# Reading a nanobody interface, one swap at a time

Target: SRPBCC family protein, from Mycobacteriales, whose sequence may be one domain of the full protein: MPFRPEEVDASSDFYQNAPIVARGHAEFPVPAERLWELVESFEWMPVISAKWQNSEPNGPGARRRLSLGPFLLSNEFVTRYEKNKELAFYIGEVPVPGARAIAEKLEVEDLGPQRSALTYTFALAPKFFPNVQLHLVNAIAAPIFSLVVKIGWTFGLWRTR

Starting binder, a nanobody numbered sequentially from its first residue: QVQLVESGGGLVQAGGSLRLSCAVSGRTFSIIFSGWFRQAPGKEREFVATIATIFGGTLYADSVKGRFTISRDTAKNMVFLQMNSLKIEDTALYYCAVLILEPGDSDSGFTIKGYWGQGTQVTVSS

Predicted starting complex, target first:
């Protein structure tokens, strides 16, 4: 039976103040539009597939289903879409319990004709151990998540060339 | 200091099979992805398949799904592409490629660099 974490609006301070926040950042020698193509296509991830569920797949109110092979992983509920700039969503349905709220944000920054940056924010409030600020965990998460961003988008650019 | 040498190309009839091999030497412990690309005459290079070093996850271009299989032999530092049910449109120069995690000047203290082989020709005849 699918579980339903809480809705998180794109403007919520949850993205800064959740018990667990991982934020990664990397710059790339490509135009911002190239990074955005990978945000929409999900081709930065080699194992998990993503499928848009709406006739307006890339706007507010859109949903994207994530799967690992035949197994449903989550349904993403879009709360903000600004083409070439920002995709924000929360996880509205998951197959397992344990999360009170999960929200993610992908931000692309235009730094010039062959310069762009990607910031990926993942925010989580677990049902168990709620509202505990894990300062050490959060401090370590940023460089790890920057590595994830760097590897993921470099892979996506490499394979979609 | 990473070298990739492809082999196994050749002439094959449509519907046939061929197995490409790629020997990887040098700093192989830092490889995060291995893959195959191809370039047909007059066309841009295109992605064919990749395999991740961690967990062995694979990904294929839609045009080859179900016909091609990528694999690795970690002990021998080899990457393979088994090509079945070959079509005339599969005719191309096939490149082995890797992405390697290297120490670098970036804020994170490392960078990711791609390395390419010289390619092996695959020709599919009717």

Every structure and every binding effect described here is computed by a prediction model, not measured, and real binding may differ.

## Round 1: I112E

Q: What is the expected binding outcome of I112E?

A: Probably diminished binding. The incumbent here is the starting design, and it stays. I112 sits late in CDR3, where its greasy side chain rests against K150, I151 and T154 on a helical stretch of the target. With E112 the model finds no dependable placement, so the new contacts can't be read. A likely reason is that a charged side chain gives up the oily match with I151, and the nearby positive charge of K150 does not appear to make up for it.

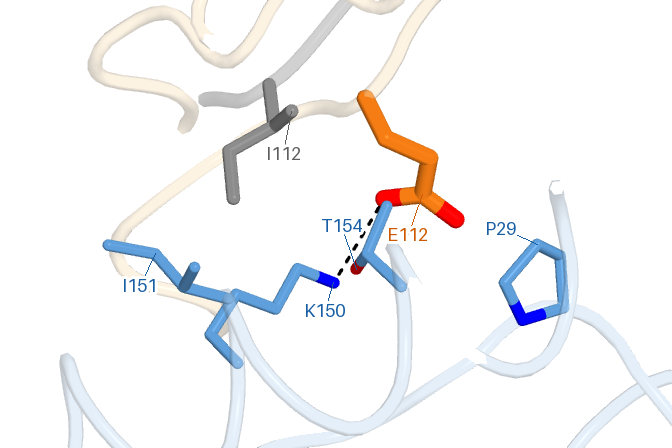
Close-up of I112E with the target's P29, K150, I151 and T154; the old side chain is gray, the new one orange and the target's residues blue. In every panel, a dashed line is a polar contact in that particular model; only those that persist from model to model count as bonds in the text.

## Round 2: L99I

Q: What's the binding verdict on L99I?

A: Unfavorable: far weaker binding is predicted, and the incumbent is unchanged. L99, in CDR3, lies against two of the target's aromatic residues, F155 and W158. The model can't place I99 with any confidence. Leucine and isoleucine are equally oily and the same size, so the difference is probably one of shape: isoleucine branches closer to the backbone.

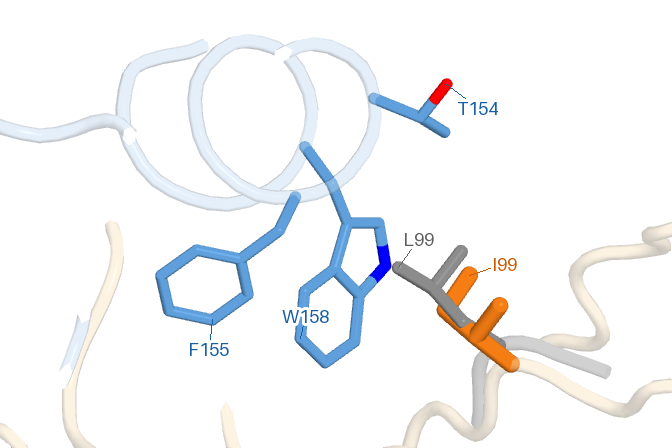
Close-up of L99I, laid onto the earlier design's pose, with the target's T154, F155 and W158.

## Round 3: T50Q, L99P and F110S

Q: If we swap in the T50Q, L99P and F110S variant, does the binder hold onto the target any differently?

A: Yes, it loses hold, and by a large margin in the prediction. The incumbent stays. In it, T50 (CDR2) and L99 (CDR3) both touch the target's F155 and W158, while F110 (CDR3) covers L147. None of the three replacements gets a trustworthy position. Three contact residues change at once, so the blame can't be divided among them. One plausible contribution is the loss of oily surface, since F110S puts a small polar side chain where a large aromatic one met L147.

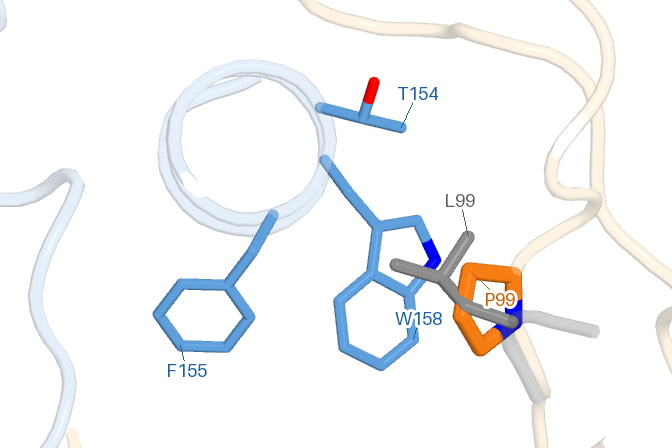
Close-up of L99P, laid onto the earlier design's pose, with the target's T154, F155 and W158.

## Round 4: G35W

Q: Would the G35W variant outcompete the incumbent for the target?

A: No, plausibly it would lose, and the predicted gap is large. The incumbent carries on. G35, in CDR1, has no side chain and only grazes the target's W158. The model gives W35 no reliable pose. The simplest inference is crowding: tryptophan is the largest side chain there is, and it enters a spot where the incumbent has none.

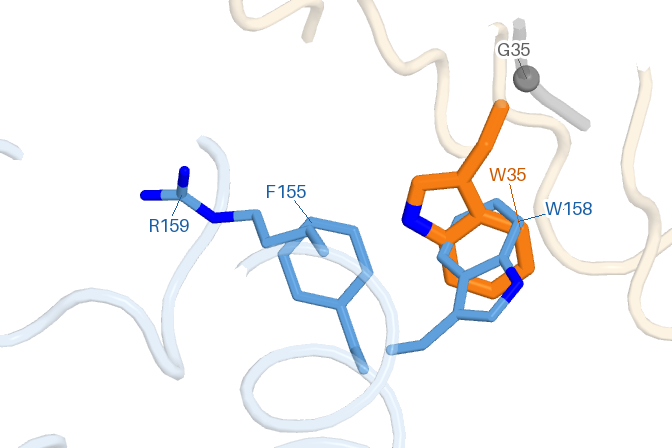
Close-up of G35W, laid onto the earlier design's pose, with the target's F155, W158 and R159.

## Round 5: G35S

Q: Good or bad for binding: G35S?

A: Bad; the model expects much weaker binding, so the incumbent is kept. This is the same CDR1 glycine beside the target's W158, now given one of the smallest side chains available. S35 still can't be placed with confidence. If space is the problem, there seems to be very little of it, though without a clear pose that remains a guess.

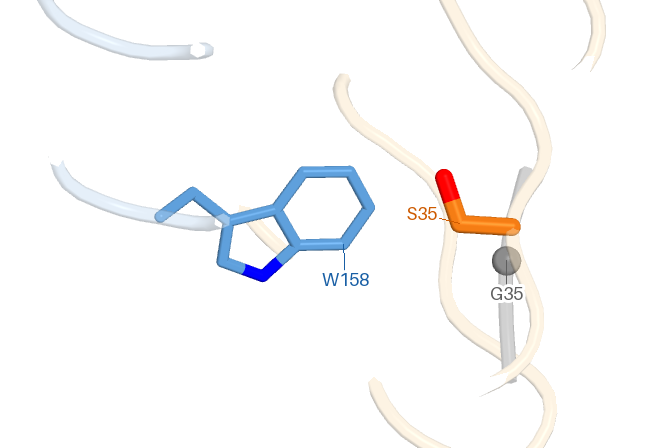
Close-up of G35S with the target's W158.

## Round 6: G114E

Q: What happens to affinity for the target when G114E is introduced into the binder?

A: Affinity rises, according to the prediction, and the G114E design becomes the new incumbent. G114 is near the end of CDR3 and has no steady contact with the target. E114 does: it lies against W158 and forms a salt bridge with R161. Pairing a negative side chain with the target's positive arginine is the likely benefit. The new pose also has two less comfortable features, with the binder's R45 near R161 and its D107 near the target's E27, each a pair of like charges.

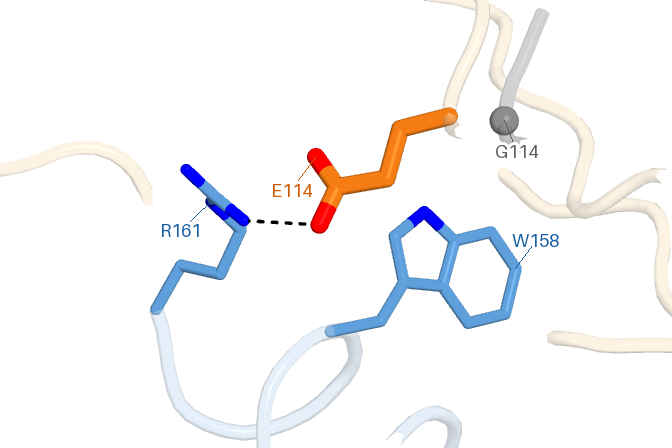
Close-up of G114E with the target's W158 and R161.

## Round 7: T50M

Q: What is the expected binding outcome of T50M?

A: Probably much diminished binding. The incumbent, with E114, remains. T50 is a compact CDR2 residue touching the target's F155 and W158. One might expect an oily methionine to suit two aromatic neighbors, yet the model finds no convincing position for it. Methionine is longer than threonine, so a tight fit at this spot is a reasonable inference.

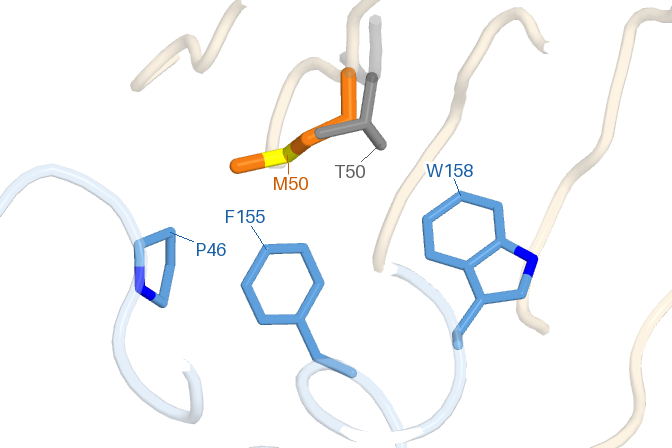
Close-up of T50M with the target's P46, F155 and W158.

## Round 8: G35M

Q: What's the binding verdict on G35M?

A: Unfavorable: far weaker binding is expected, and the incumbent holds its place. The CDR1 glycine that skims W158 now receives a long, flexible, oily side chain. Again the model offers no pose worth reading. Flexibility does not seem to rescue the position, which fits the idea that any added bulk is unwelcome here.

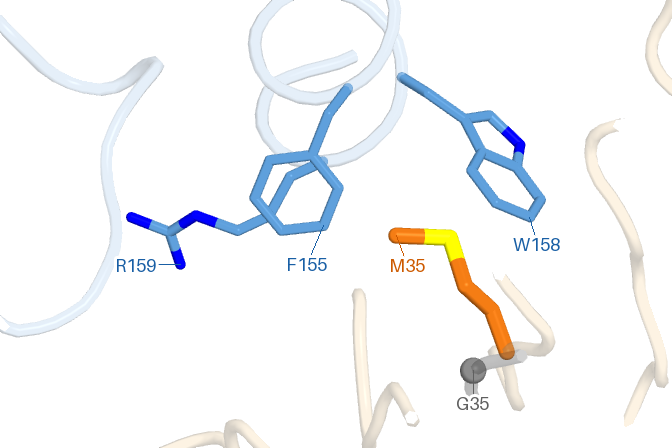
Close-up of G35M with the target's F155, W158 and R159.

## Round 9: F55G, G104D and T111D

Q: If we swap in the F55G, G104D and T111D variant, does the binder hold onto the target any differently?

A: Yes, it holds on better in the model, and all three swaps join G114E in the new incumbent. None of the original residues, F55 in CDR2 or G104 and T111 in CDR3, has a steady contact with the target. Afterward, G55 and D104 still have none, but D111 forms a salt bridge with the target's K150. Opposite charges meeting there is the most visible candidate for the gain, although the three swaps arrive together and can't be credited separately. Elsewhere, the binder's S108 now touches S146, and D107 is no longer near E27.

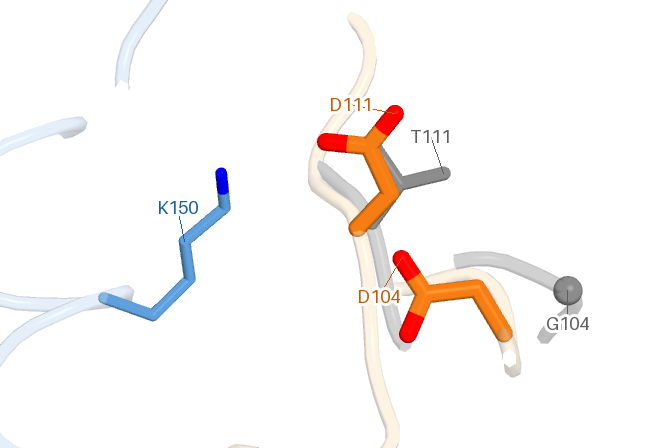
Close-up of T111D and G104D with the target's K150.

## Round 10: F33I

Q: Would the F33I variant outcompete the incumbent for the target?

A: No, plausibly it would lose, and heavily. The incumbent stays. F33, in CDR1, lies against the target's F155 and W158, and I33 is modeled touching the same two residues. The contact list alone therefore doesn't explain so large a drop. What is missing is the aromatic ring, which may suit these aromatic neighbors better than a smaller branched chain. Nearby, T50 picks up W158, while the framework residue W116 lets go of R161.

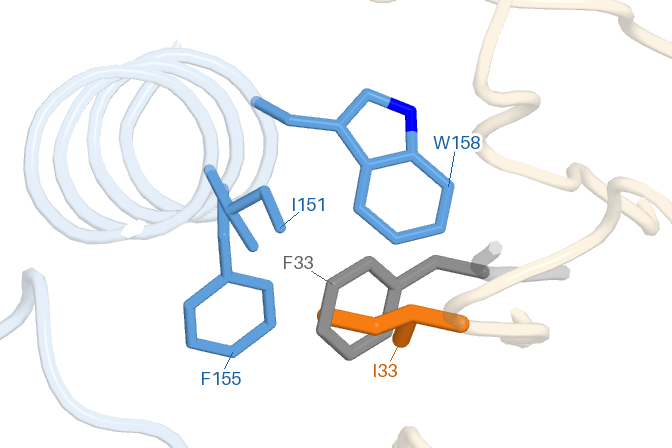
Close-up of F33I with the target's I151, F155 and W158.

## Round 11: G35I

Q: Good or bad for binding: G35I?

A: Bad, with a large predicted loss, so the incumbent is retained. G35 still just brushes the target's W158 in the improved design, and I35 gets no dependable placement. The background has changed since the earlier swaps here, but the expected result has not. Lack of room for a side chain remains the simplest reading.

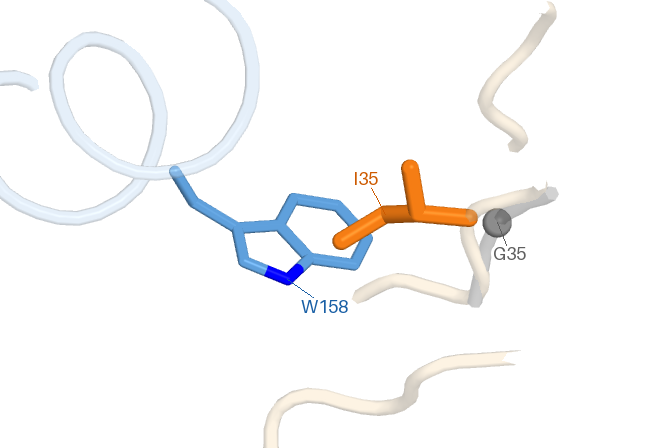
Close-up of G35I, laid onto the earlier design's pose, with the target's W158.

## Round 12: P103I, D107T and I112V

Q: What happens to affinity for the target when P103I, D107T and I112V are introduced into the binder?

A: Affinity holds steady in the prediction, so the incumbent is not replaced and none of these swaps is carried forward. All three are in CDR3. Position 103 has no steady contact before or after. D107 lightly touches the target's H25, P143 and S146, and T107 loses that touch. V112 keeps all of I112's neighbors: K150, I151 and T154. That is understandable, as valine is simply a slightly smaller oily side chain. Around them, T50 gains W158 and L59 gives up F155. An even result could hide effects that cancel, which the combination can't reveal.

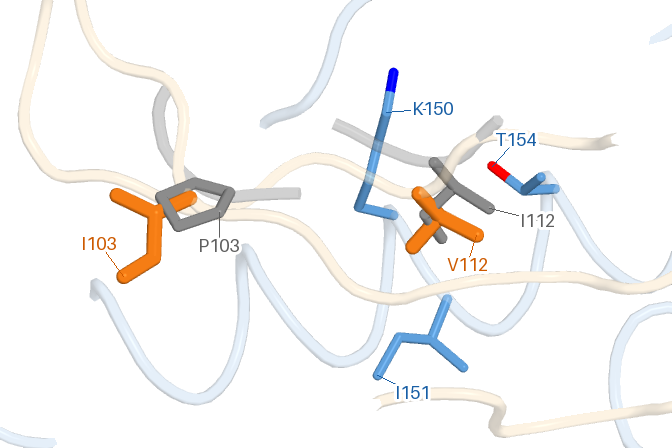
Close-up of I112V and P103I with the target's K150, I151 and T154.

## Round 13: S108K

Q: What is the expected binding outcome of S108K?

A: Probably diminished binding, and the incumbent stays. S108, in CDR3, nestles against the target's S146 and L147. K108 keeps neither contact, and L59 also lets go of F155. A long, positively charged side chain is likely a poor replacement for a small one beside a serine and an oily leucine.

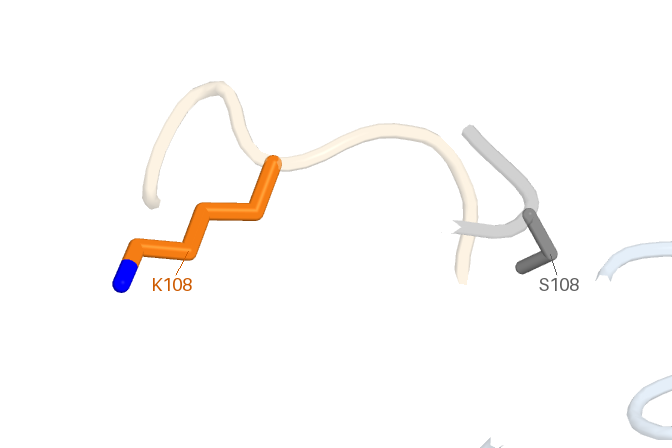
Close-up of S108K, with the old binder laid onto the new pose and no target residue close enough to be drawn.

## Round 14: D111Q

Q: What's the binding verdict on D111Q?

A: Unfavorable: weaker binding is predicted, so the incumbent keeps D111. In CDR3, D111 forms the salt bridge with the target's K150, while Q111 has no steady contact. Glutamine is polar but uncharged, so it can't replace that ionic pairing, which probably accounts for at least part of the loss. S108 also drops S146, though T50 gains W158.

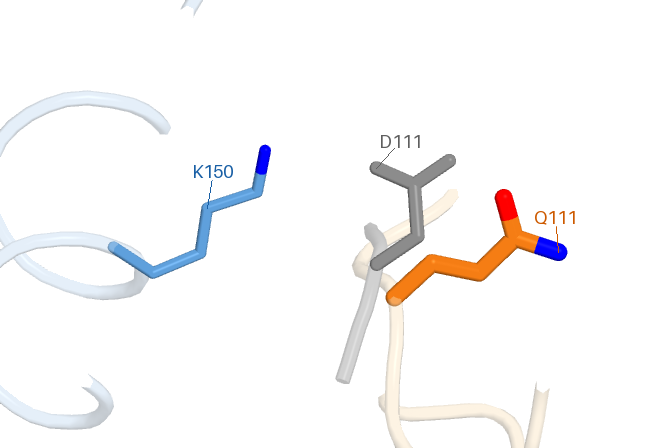
Close-up of D111Q with the target's K150.

## Round 15: F33M, L99T and I112Y

Q: If we swap in the F33M, L99T and I112Y variant, does the binder hold onto the target any differently?

A: Yes, it loses hold, with a large predicted drop. The incumbent remains. F33 and L99 both meet the target's F155 and W158, and I112 meets K150, I151 and T154. None of the replacements is placed reliably, and their effects can't be separated. L99T swaps an oily side chain for a more polar one against two aromatic residues, which may be part of the problem.

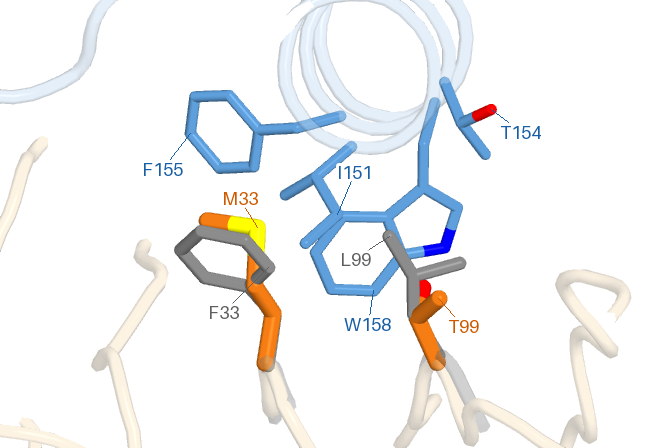
Close-up of F33M and L99T, laid onto the earlier design's pose, with the target's I151, T154, F155 and W158.

## Round 16: F33I, A97V and L99T

Q: Would the F33I, A97V and L99T variant outcompete the incumbent for the target?

A: No, plausibly it would lose by a wide margin, and the incumbent stands. All three residues meet the target's W158, and F33 and L99 also touch F155. The model has no firm position for any replacement. F33I alone already carries a large predicted penalty, so it could account for much of this one. What A97V and L99T add is unknown.

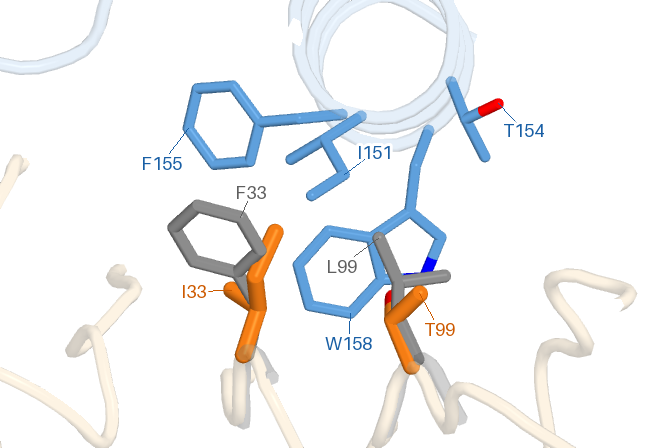
Close-up of F33I and L99T, laid onto the earlier design's pose, with the target's I151, T154, F155 and W158.

## Round 17: I112V

Q: Good or bad for binding: I112V?

A: Good, by the model's estimate, and V112 enters the new incumbent. V112 touches the same three target residues as I112: K150, I151 and T154. Elsewhere, L101 gains contact with I151, while L59 loses F155. The slightly smaller side chain may let the loop settle better, but the contacts give only modest support for that. Since I112V came out even alongside P103I and D107T, those two together probably cost something.

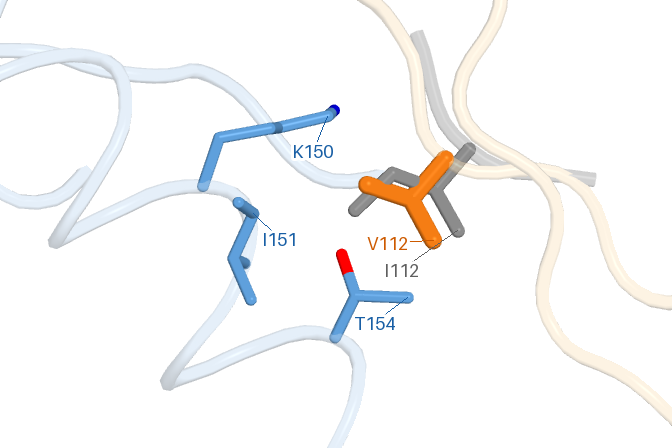
Close-up of I112V with the target's K150, I151 and T154.

## Round 18: L59W

Q: What happens to affinity for the target when L59W is introduced into the binder?

A: Affinity falls sharply in the prediction, and the incumbent keeps L59. This CDR2 leucine lies against the target's R159. W59 leaves R159, touches P46 and F155, and makes a hydrogen bond to the backbone of P46. Those gains come with losses: F37 no longer touches R159, and L99 no longer touches F155. The much larger side chain probably disturbs its neighbors more than its own contacts repay.

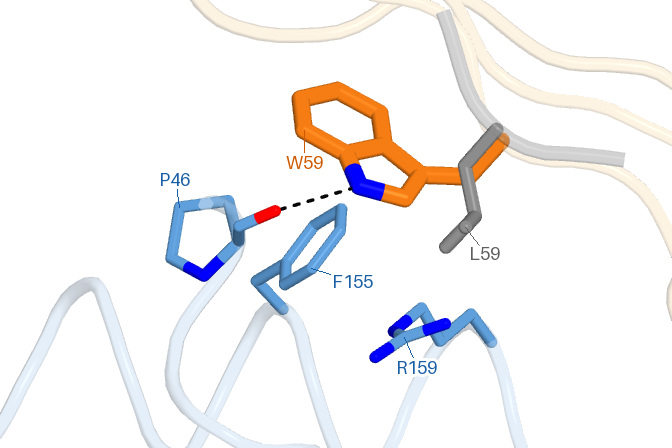
Close-up of L59W with the target's P46, F155 and R159.

## The best design

Q: Which design ends as the incumbent?

A: The one carrying F55G, G104D, T111D, I112V and G114E. It is predicted to bind far better than the starting design, and its modeled interface is moderately confident.

Final binder: QVQLVESGGGLVQAGGSLRLSCAVSGRTFSIIFSGWFRQAPGKEREFVATIATIGGGTLYADSVKGRFTISRDTAKNMVFLQMNSLKIEDTALYYCAVLILEPDDSDSGFDVKEYWGQGTQVTVSS

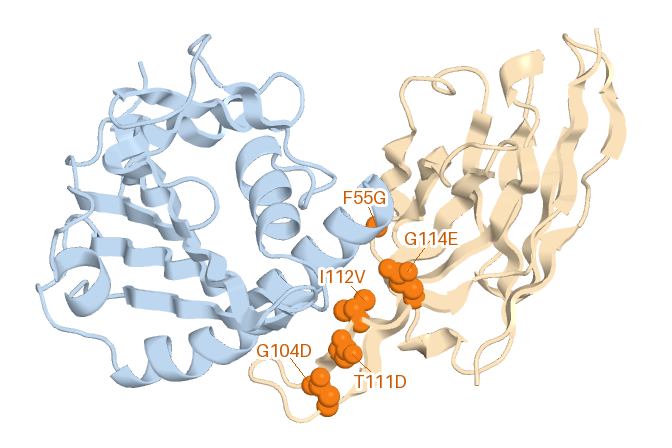
The whole final complex, with the target in pale blue, the binder in pale orange and the side chains that differ from the start as orange spheres.

## What this target wants

Q: What do the predictions favor in a binder for this site?

A: They favor an oily, closely fitted center with charge pairs beside it. The center forms around the target's F155 and W158. Phenylalanine is favored at 33, where isoleucine alone costs a lot even with its contacts kept. Leucine is favored at 99, where even isoleucine does badly; proline and threonine appear only in losing combinations. At 50, compact threonine is preferred to methionine, and glutamine fares no better within a mixed set. Position 35 favors glycine: serine, methionine, isoleucine and tryptophan are all predicted to be far worse.

Beside this center, position 112 wants a modest oily side chain against I151, with valine ahead of isoleucine and glutamate behind both. Leucine at 59 is preferred to tryptophan, and small serine at 108 to lysine.

The charge pairs lie toward the end of CDR3. Glutamate at 114 is favored opposite R161. Aspartate at 111 is favored opposite K150, and losing its charge to glutamine weakens the prediction. The separate values of F55G and G104D remain unknown.

What to avoid, on this evidence, is any side chain at 35, extra bulk at 50 or 59, a charge at 112, and a long positive side chain at 108.